# Reading a nanobody interface, one swap at a time

Target, a DUF86 domain-containing protein from Candidatus Pacearchaeota (possibly a single domain of it): MYDIERIGKIVSDIERYLKEIEGYNINFTKDLEDSKNYHASSMIVFAIFNRIIDLGGEIISAERLGAPNAYQDIMPLLAKAGLMNKSEAEDLNKLVIKRNILAHFYEDIDEKELFSILKELVLVKKFVEKIKKRISKNREI

Starting nanobody: QVQLQESGGGLVQPGGSLRLSCAASGSYSMLGLMGWYRQPPGKQREWVATIIVNGSIHYADSVKGRFAISRDNAKNTVYLQMNDLKPEDTAVYYCNAETLASDSWGQGTQVTVSS

This is the structural model for those sequences.
Amino acid sequence: MYDIERIGKIVSDIERYLKEIEGYNINFTKDLEDSKNYHASSMIVFAIFNRIIDLGGEIISAERLGAPNAYQDIMPLLAKAGLMNKSEAEDLNKLVIKRNILAHFYEDIDEKELFSILKELVLVKKFVEKIKKRISKNREI
Amino acid sequence: QVQLQESGGGLVQPGGSLRLSCAASGSYSMLGLMGWYRQPPGKQREWVATIIVNGSIHYADSVKGRFAISRDNAKNTVYLQMNDLKPEDTAVYYCNAETLASDSWGQGTQVTVSS
């Protein structure tokens, strides 16, 4: 059974964070040389990654898809359940893994790597859209 | 707001090839994706291919190995090379661009595959 209130909150947070990042107008690596842009983006990206882990966990629990042993098990479990294909899951899993780097090696991540992460955030938007569609379909049935 | 203009559709025989183009103009984000969808006669719009700003490419199973999506960043243009075309590929093809917070659609270009 889906926890609609919690999922709704998580989705709302992710969508708000994506809008905030877009509003920073970061289009080139050099825009991250401004320390306010760097720190704000880094913090929002970390928040986004935590929220997609939470969202994936809610779906796995509600649909009884298994018991992930680590964060990097979440996206493969969702792919096995047909939420996305293997390639999409691999791309998202790379982002989940980078959450750990941001948590432990935050000071070592340079502007190029942070910008590389920003260029992948549209995958989070697509993930949220797939989750919303799956919940809507399953509740209709 | 991104504005999209498709071109390259037409009538082609089975087994033939077409190359669709989608030129993006206006304000655009480097943090997005572009893709192709199609609407066959009497059917719902279906996803065909996506190219992400990071270079990743994804295809629907029905077109894998026959279609190739590519991007020319200098021209802000995305292409769909369609080879070995079949009658079931007949559809209006739409270009799509998505940013983190919004999306835009082109007007569509007709592709007809028939003898």
């Amino acid at each position: 059974m889906y926890d609609i209130e919690r999922i709704g909150k998580i989705v709302s947070d992710i969508e708000r964070y994506l809008k905030e990042i877009e509003g920073y107008n970061i289009n080139f690596t050099k825009d991250l040389e401004d320390s306010k842009n760097y720190h704000a983006s880094s913090m929002i990206v970390f928040a986004i990654f935590n929220r997609i882990i939470d969202l994936g966990g809610e779906i796995i629990s509600a649909e009884r898809l298994g018991a992930p042993n680590a964060y990097q098990d979440i996206m493969p479990l969702l792919a096995k359940a047909g939420l996305m294909n293997k390639s999409e899951a691999e791309d998202l899993n790379k982002l989940v893994i980078k959450r750990n780097i941001l948590a432990h090696f935050y000071e070592d991540i340079d502007e190029k790597e942070l910008f590389s992460i920003l260029k992948e955030l549209v995958l989070v938007k697509k993930f949220v859209e797939k989750i919303k569609k799956r919940i809507s379909k399953n509740r209709e049935i | 707001q991104v504005q999209l203009q498709e071109s390259g559709g037409g009538l082609v025989q089975p087994g033939g090839s077409l190359r669709l183009s989608c030129a993006a103009s206006g304000s655009y984000s480097m943090l997005g994706l572009m893709g192709w969808y199609r609407q066959p006669p009497g059917k719902q719009r279906e996803w065909v291919a996506t190219i992400i700003v990071n270079g990743s490419i994804h295809y629907a199973d029905s077109v894998k190995g026959r279609f190739a999506i590519s991007r020319d960043n200098a021209k802000n243009t995305v292409y769909l090379q369609m080879n070995d075309l079949k009658p079931e590929d007949t559809a209006v093809y739409y270009c799509n661009a998505e940013t983190l917070a919004s999306d835009s659609w082109g007007q569509g270009t007709q592709v007809t595959v028939s003898s």

The site is mostly helical. Target Leu18, Ile21, Phe115, Leu118, Leu121, Val122 and Leu123 offer nonpolar surface among charged residues such as Glu22, Asp91, Lys119, Glu120, Lys125 and Lys126, with a loop at Ile26 to Phe28. The nanobody meets it with its three binding loops, CDR1, CDR2 and CDR3. Numbering runs sequentially along each chain rather than following an antibody scheme.

None of these binders has been made or tested: structures and binding effects alike are computed. Each step changes the reference, the best design so far, which at first is the starting nanobody. Swaps are always in the binder.

## Step 1

What follows from swapping Gly32 to Lys in CDR1 and Leu100 to Gly in CDR3?

Prediction: The pair is disfavored by the calculation. Gly32 only grazes target Val122, while Leu100 lies against target Leu18, Ile21, Glu22, Leu121 and Val122. The variant cannot be placed reliably. Glycine removes a large nonpolar contact and lysine adds bulk and charge, so either could be responsible.

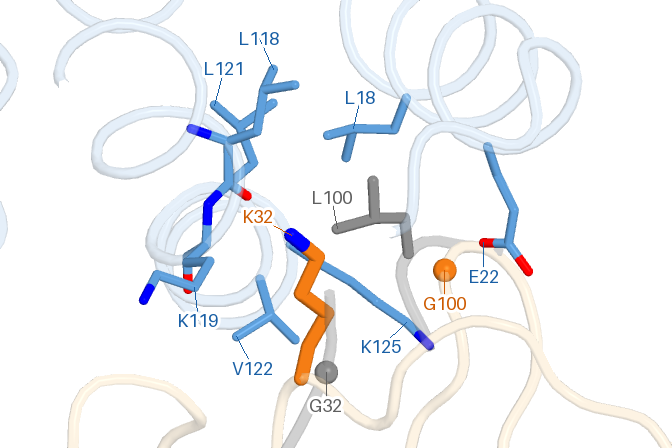
Leu100 to Gly and Gly32 to Lys, overlaid on the earlier pose near target Leu18, Leu121 and Val122, with old side chains gray, new ones orange and target residues blue. Only one of the repeated predictions is pictured each time, with dashes for its possible hydrogen bonds; the text counts only contacts that most of the models share.

## Step 2

How does Asn54 to Asp, in CDR2, fare?

Prediction: Predicted affinity decreases. Asn54 hydrogen-bonds to target Glu120, and with aspartate the binding geometry becomes uncertain. A hydrogen-bond donor gives way to a negative charge, which probably repels the glutamate.

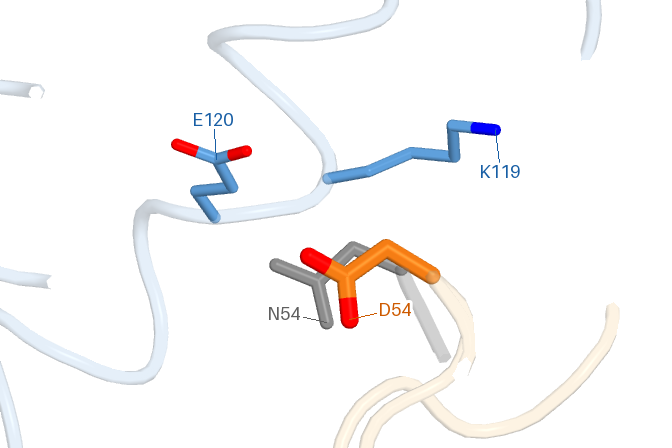
Asn54 to Asp, overlaid on the earlier pose beside target Lys119 and Glu120.

## Step 3

What about Ile52 to Gln in CDR2 with Ala101 to Tyr in CDR3?

Prediction: This variant is expected to be a weaker binder. Ile52 rests on target Leu123, and Ala101 touches target Lys19 while its backbone bonds to Glu22. No dependable pose remains. Glutamine may suit the leucine poorly, or tyrosine may be too large.

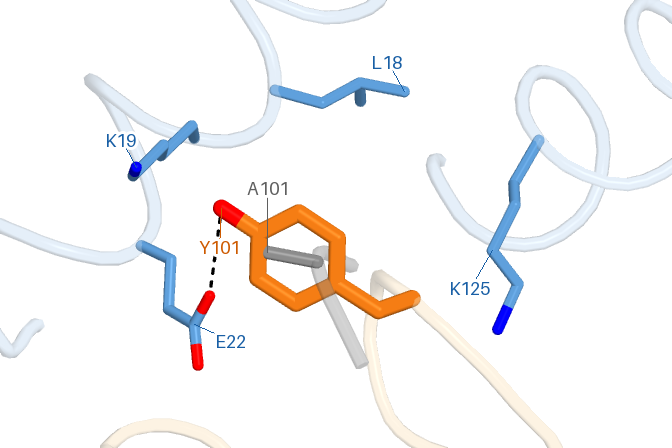
Ala101 to Tyr near target Leu18, Lys19, Glu22 and Lys125.

## Step 4

What happens with Leu31 to Ile in CDR1 and Thr99 to Val in CDR3?

Prediction: The calculation favors the pair, and it becomes the reference. Leu31 lies against target Leu118 and Lys119, whereas Ile31 only brushes Lys119. Binder Met30 leaves target Asn27 for Phe115, Leu118 and Lys119, a plausible home for its flexible, nonpolar chain. Val99 touches target Glu22 but lacks Thr99's hydrogen bonds to Glu22 and Lys125. This step alone cannot apportion the gain.

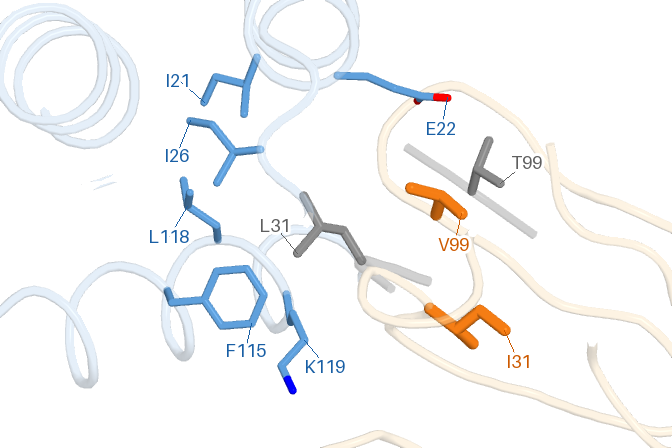
Thr99 to Val and Leu31 to Ile, with target Glu22, Phe115, Leu118 and Lys119.

## Step 5

How does the complex respond to Gly32 to Gln in CDR1 and Asn54 to Gly in CDR2?

Prediction: The swaps are predicted to destabilize it severely. Gly32 skims target Lys119 and Val122, and in this reference Asn54 bonds to target Asp91 and touches Glu120. The variant has no trustworthy pose. Crowding at 32 and the missing side chain at 54 are both possible causes.

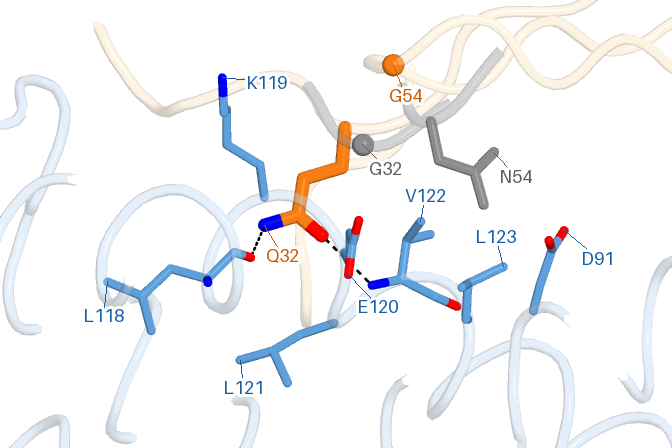
Gly32 to Gln and Asn54 to Gly, with target Asp91, Lys119, Glu120 and Val122.

## Step 6

What does Val99 to Thr, a return to the starting residue, do?

Prediction: Predicted affinity increases, giving a new reference. Threonine resembles valine in shape, but its hydroxyl can hydrogen-bond to target Glu22. That bond returns, along with the backbone bond to target Lys125, apparently outweighing losses such as Asn54's bond to target Asp91. Only Ile31 now differs from the start, so it earns the credit for step 4.

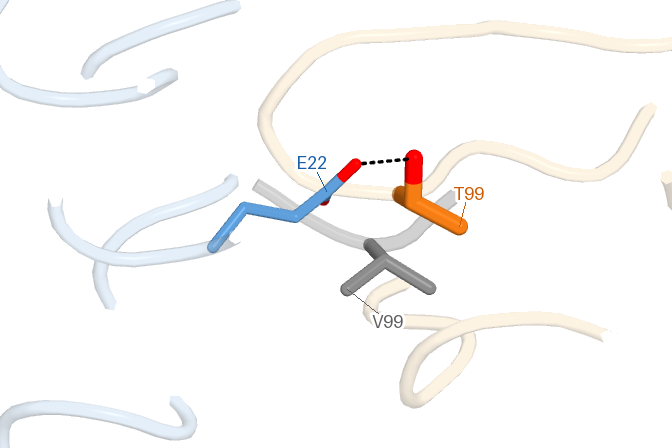
Val99 to Thr beside target Glu22.

## Step 7

What is the effect of Ser29 to Ile in CDR1?

Prediction: The swap is expected to hurt. Ser29 sits against target Glu22, while isoleucine finds no lasting partner. A small polar residue seems better suited to this charged edge.

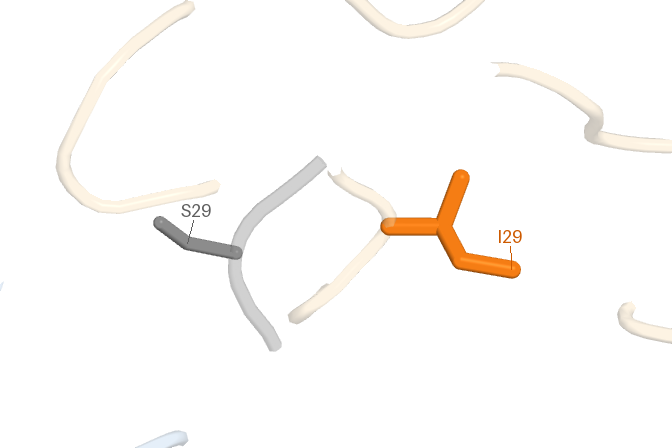
Ser29 to Ile, with the old binder overlaid on the new pose and no target residue close enough to draw.

## Step 8

And Leu33 to Glu, also in CDR1?

Prediction: A much weaker binder is expected. Leu33 leans on target Val122 and Lys126, and the glutamate variant cannot be positioned with confidence. Although the lysine might look like a salt-bridge partner, the position probably depends on nonpolar contact with the valine and the lysine's hydrocarbon stem.

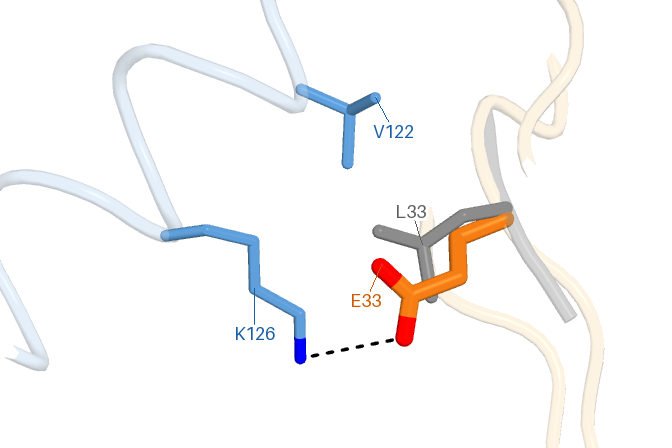
Leu33 to Glu beside target Val122 and Lys126.

## Step 9

What comes of Ser56 to Glu in CDR2?

Prediction: The calculation strongly disfavors it. Ser56 makes only glancing contact with target Asp91, yet the swap leaves the pose unresolved. A longer, negative side chain probably brings like charges together.

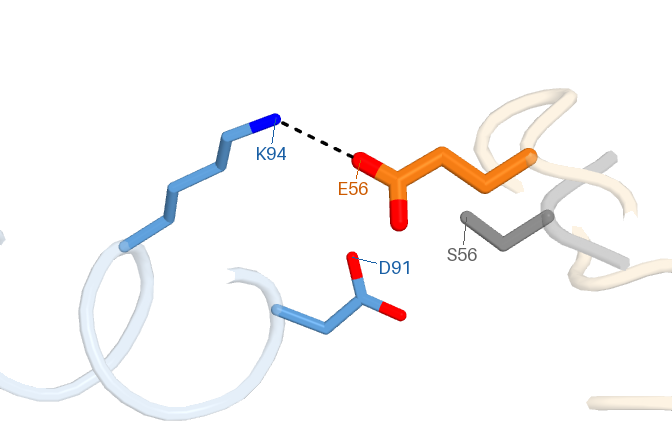
Ser56 to Glu near target Asp91 and Lys94.

## Step 10

How do Gly32 to Tyr in CDR1 and Leu100 to Ala in CDR3 fare together?

Prediction: Predicted affinity decreases sharply, and no reliable pose emerges. Tyrosine puts a ring where glycine just reaches target Val122, and alanine is probably too short to cover target Leu18, Ile21 and Leu121 as leucine does. As in step 1, the effects cannot be separated.

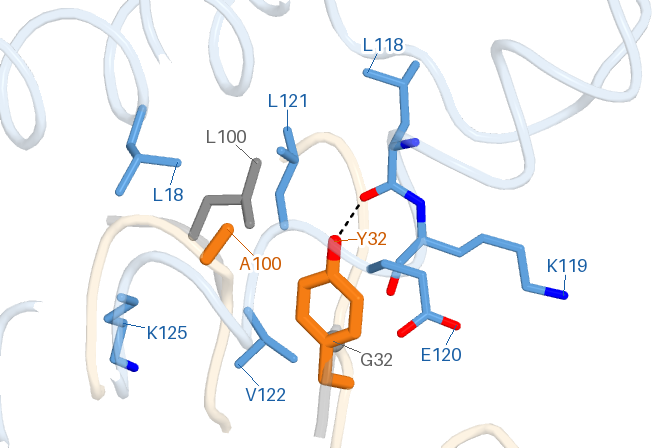
Leu100 to Ala and Gly32 to Tyr, with target Leu18, Leu118, Leu121 and Val122.

## Step 11

What does Leu100 to His do by itself?

Prediction: It is predicted to destabilize the complex greatly. Leucine's fit among target Leu18, Ile21, Leu121 and Val122 gives way to an uncertain pose. Histidine has bulk but is flat and polar, which suggests that this patch needs nonpolar character as well as size.

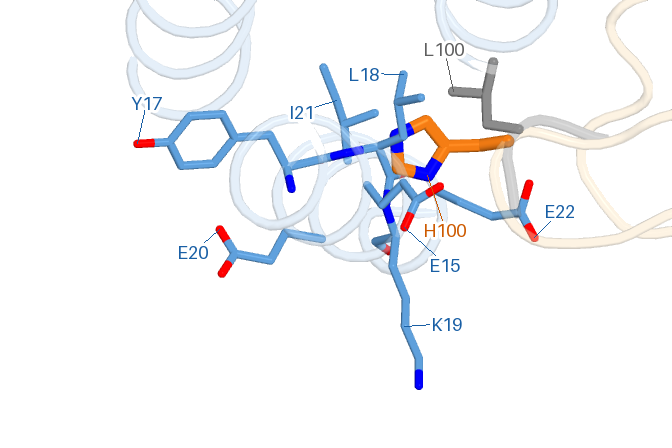
Leu100 to His, overlaid on the earlier pose near target Leu18, Ile21 and Glu22.

## Step 12

What if Ser29 to Ile in CDR1 is combined with Ser102 to Trp in CDR3?

Prediction: The combination is expected to hurt. Ile29 again lacks serine's contact with target Glu22. Trp102 keeps the backbone bond to target Lys125 and adds a hydrogen bond to Glu22, but does not rescue the design. Its own effect remains unknown.

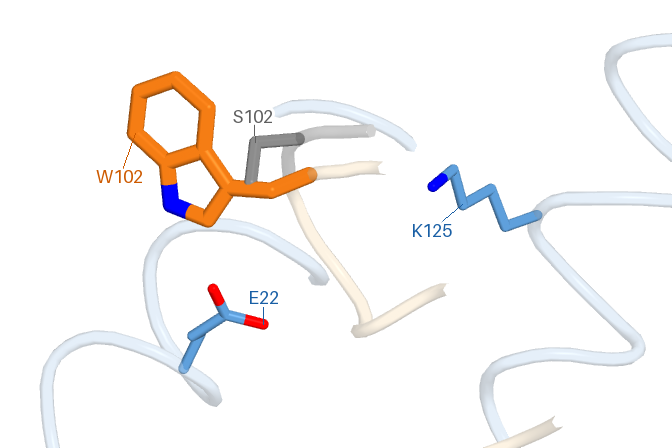
Ser102 to Trp beside target Glu22 and Lys125.

## Step 13

What follows from Asn54 to Leu and Ile57 to Leu, both in CDR2?

Prediction: This pair is disfavored by the calculation. Leu54 touches target Glu120 as asparagine does, but offers the charge no polar partner. Neither residue at 57 holds a steady contact. Binder Ser29 gains contacts with target Asn27 and Phe28, while binder Glu98 loses its salt bridge to target Lys125. The polarity mismatch and the lost bridge may both contribute.

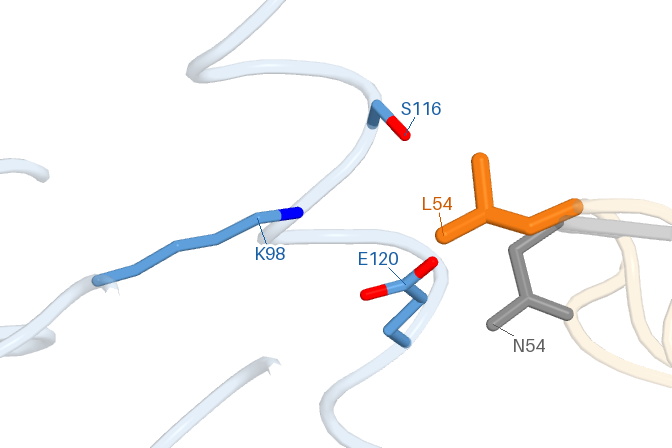
Asn54 to Leu near target Lys98, Ser116 and Glu120, with the old binder overlaid on the new pose.

## Step 14

How does Ile52 to Thr, in CDR2, change things?

Prediction: Predicted affinity decreases steeply. Ile52 sits firmly against target Leu123, which the smaller, more polar threonine scarcely reaches. Distant hydrogen bonds also vanish, from binder Met30 to target Asn27 and from binder Thr99 and Leu100 to target Glu22. Isoleucine may therefore help seat the whole nanobody.

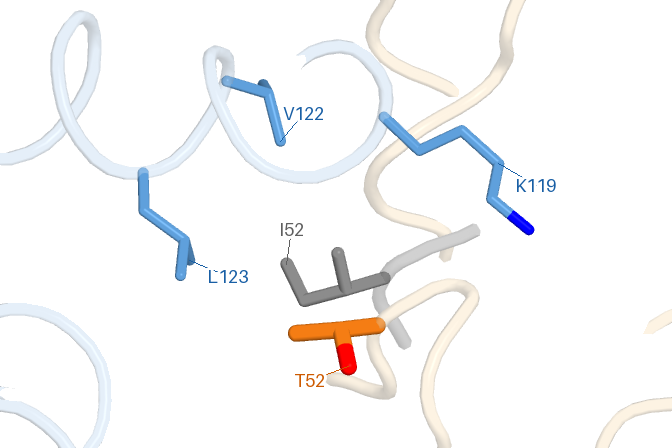
Ile52 to Thr near target Lys119, Val122 and Leu123.

## Step 15

What is the result of Asn54 to Ser?

Prediction: The variant is expected to be a stronger binder and becomes the reference. Serine touches target Glu120 more lightly than asparagine, and the pose shifts. Binder Ser29 bonds to the backbone of target Asn27 and meets Phe28, while binder Leu33 leaves target Val122 and Lys126. The same Ser29 contacts appear in step 13, so they do not explain the gain. A small, neutral polar residue may simply fit better here.

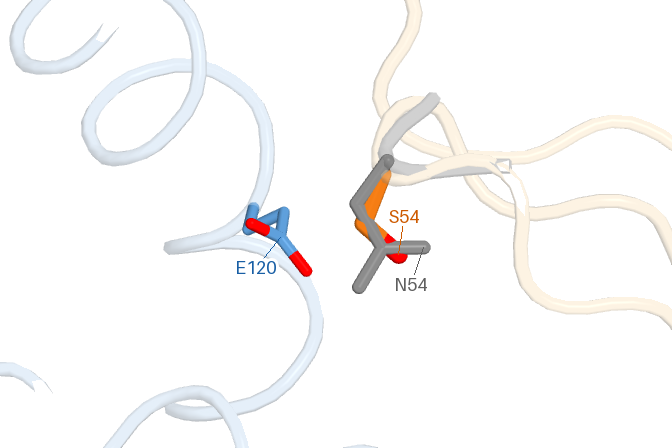
Asn54 to Ser beside target Glu120, with the old binder overlaid on the new pose.

## Step 16

What happens with Tyr28 to Thr in CDR1 and Val53 to Ser in CDR2?

Prediction: The pair is expected to help, and both swaps are kept. Neither residue at 28 engages the target steadily. Val53 rests against target Lys119 and Glu120, whereas Ser53 hydrogen-bonds to Glu120. Binder Ser54 now bonds to that glutamate through both side chain and backbone, and binder Met30 gains contact with target Leu118. This polar network is a plausible explanation, though neither swap is tried alone.

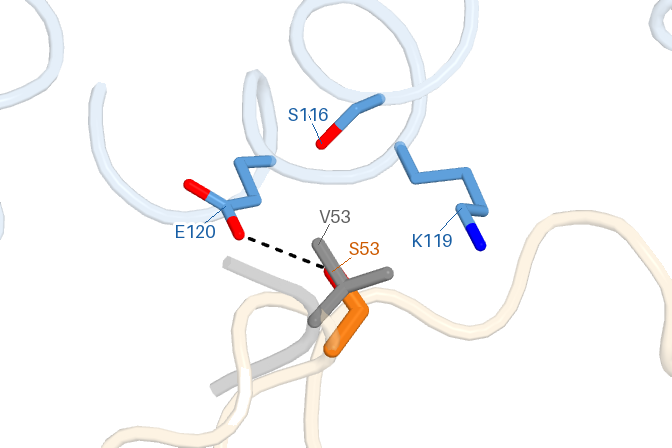
Val53 to Ser near target Ser116, Lys119 and Glu120.

## What this target wants

The best design overall comes from step 16: QVQLQESGGGLVQPGGSLRLSCAASGSTSMIGLMGWYRQPPGKQREWVATIISSGSIHYADSVKGRFAISRDNAKNTVYLQMNDLKPEDTAVYYCNAETLASDSWGQGTQVTVSS

It carries Tyr28 to Thr, Leu31 to Ile, Val53 to Ser and Asn54 to Ser. The calculation strongly favors it over the start and models its interface with confidence.

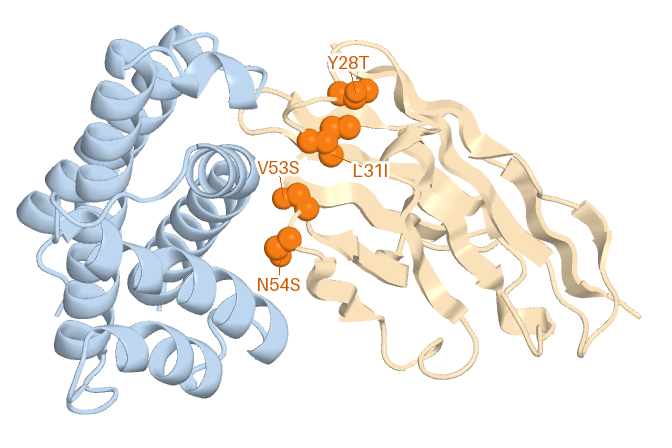
The final complex, with the target pale blue, the binder pale orange and side chains that differ from the start as orange spheres.

The predictions favor nonpolar side chains at binder Leu100, against target Leu18 and Leu121; at Leu33, against target Lys126; and at Ile52, which moves from target Leu123 to Glu120 by the final pose. They prefer isoleucine to leucine at 31, beside Met30, which covers target Phe115, Leu118 and Lys119.

Facing polar target residues, they favor small hydroxyl-bearing side chains: serines at 53 and 54 for Glu120, and Ser29 for the Asn27 loop. Threonine is preferred to valine at 99, although its bonds do not persist in the final model. Binder His58 bonds to target Ser87 and Asp91, and binder Glu98 pairs with target Lys126, but neither is varied.

The predictions argue against acidic residues at 33, 54 and 56, against isoleucine at 29, and against smaller or polar replacements at 52 and 100. Glycine remains the cautious choice at 32, since every larger residue tried there is disfavored, though always alongside another swap.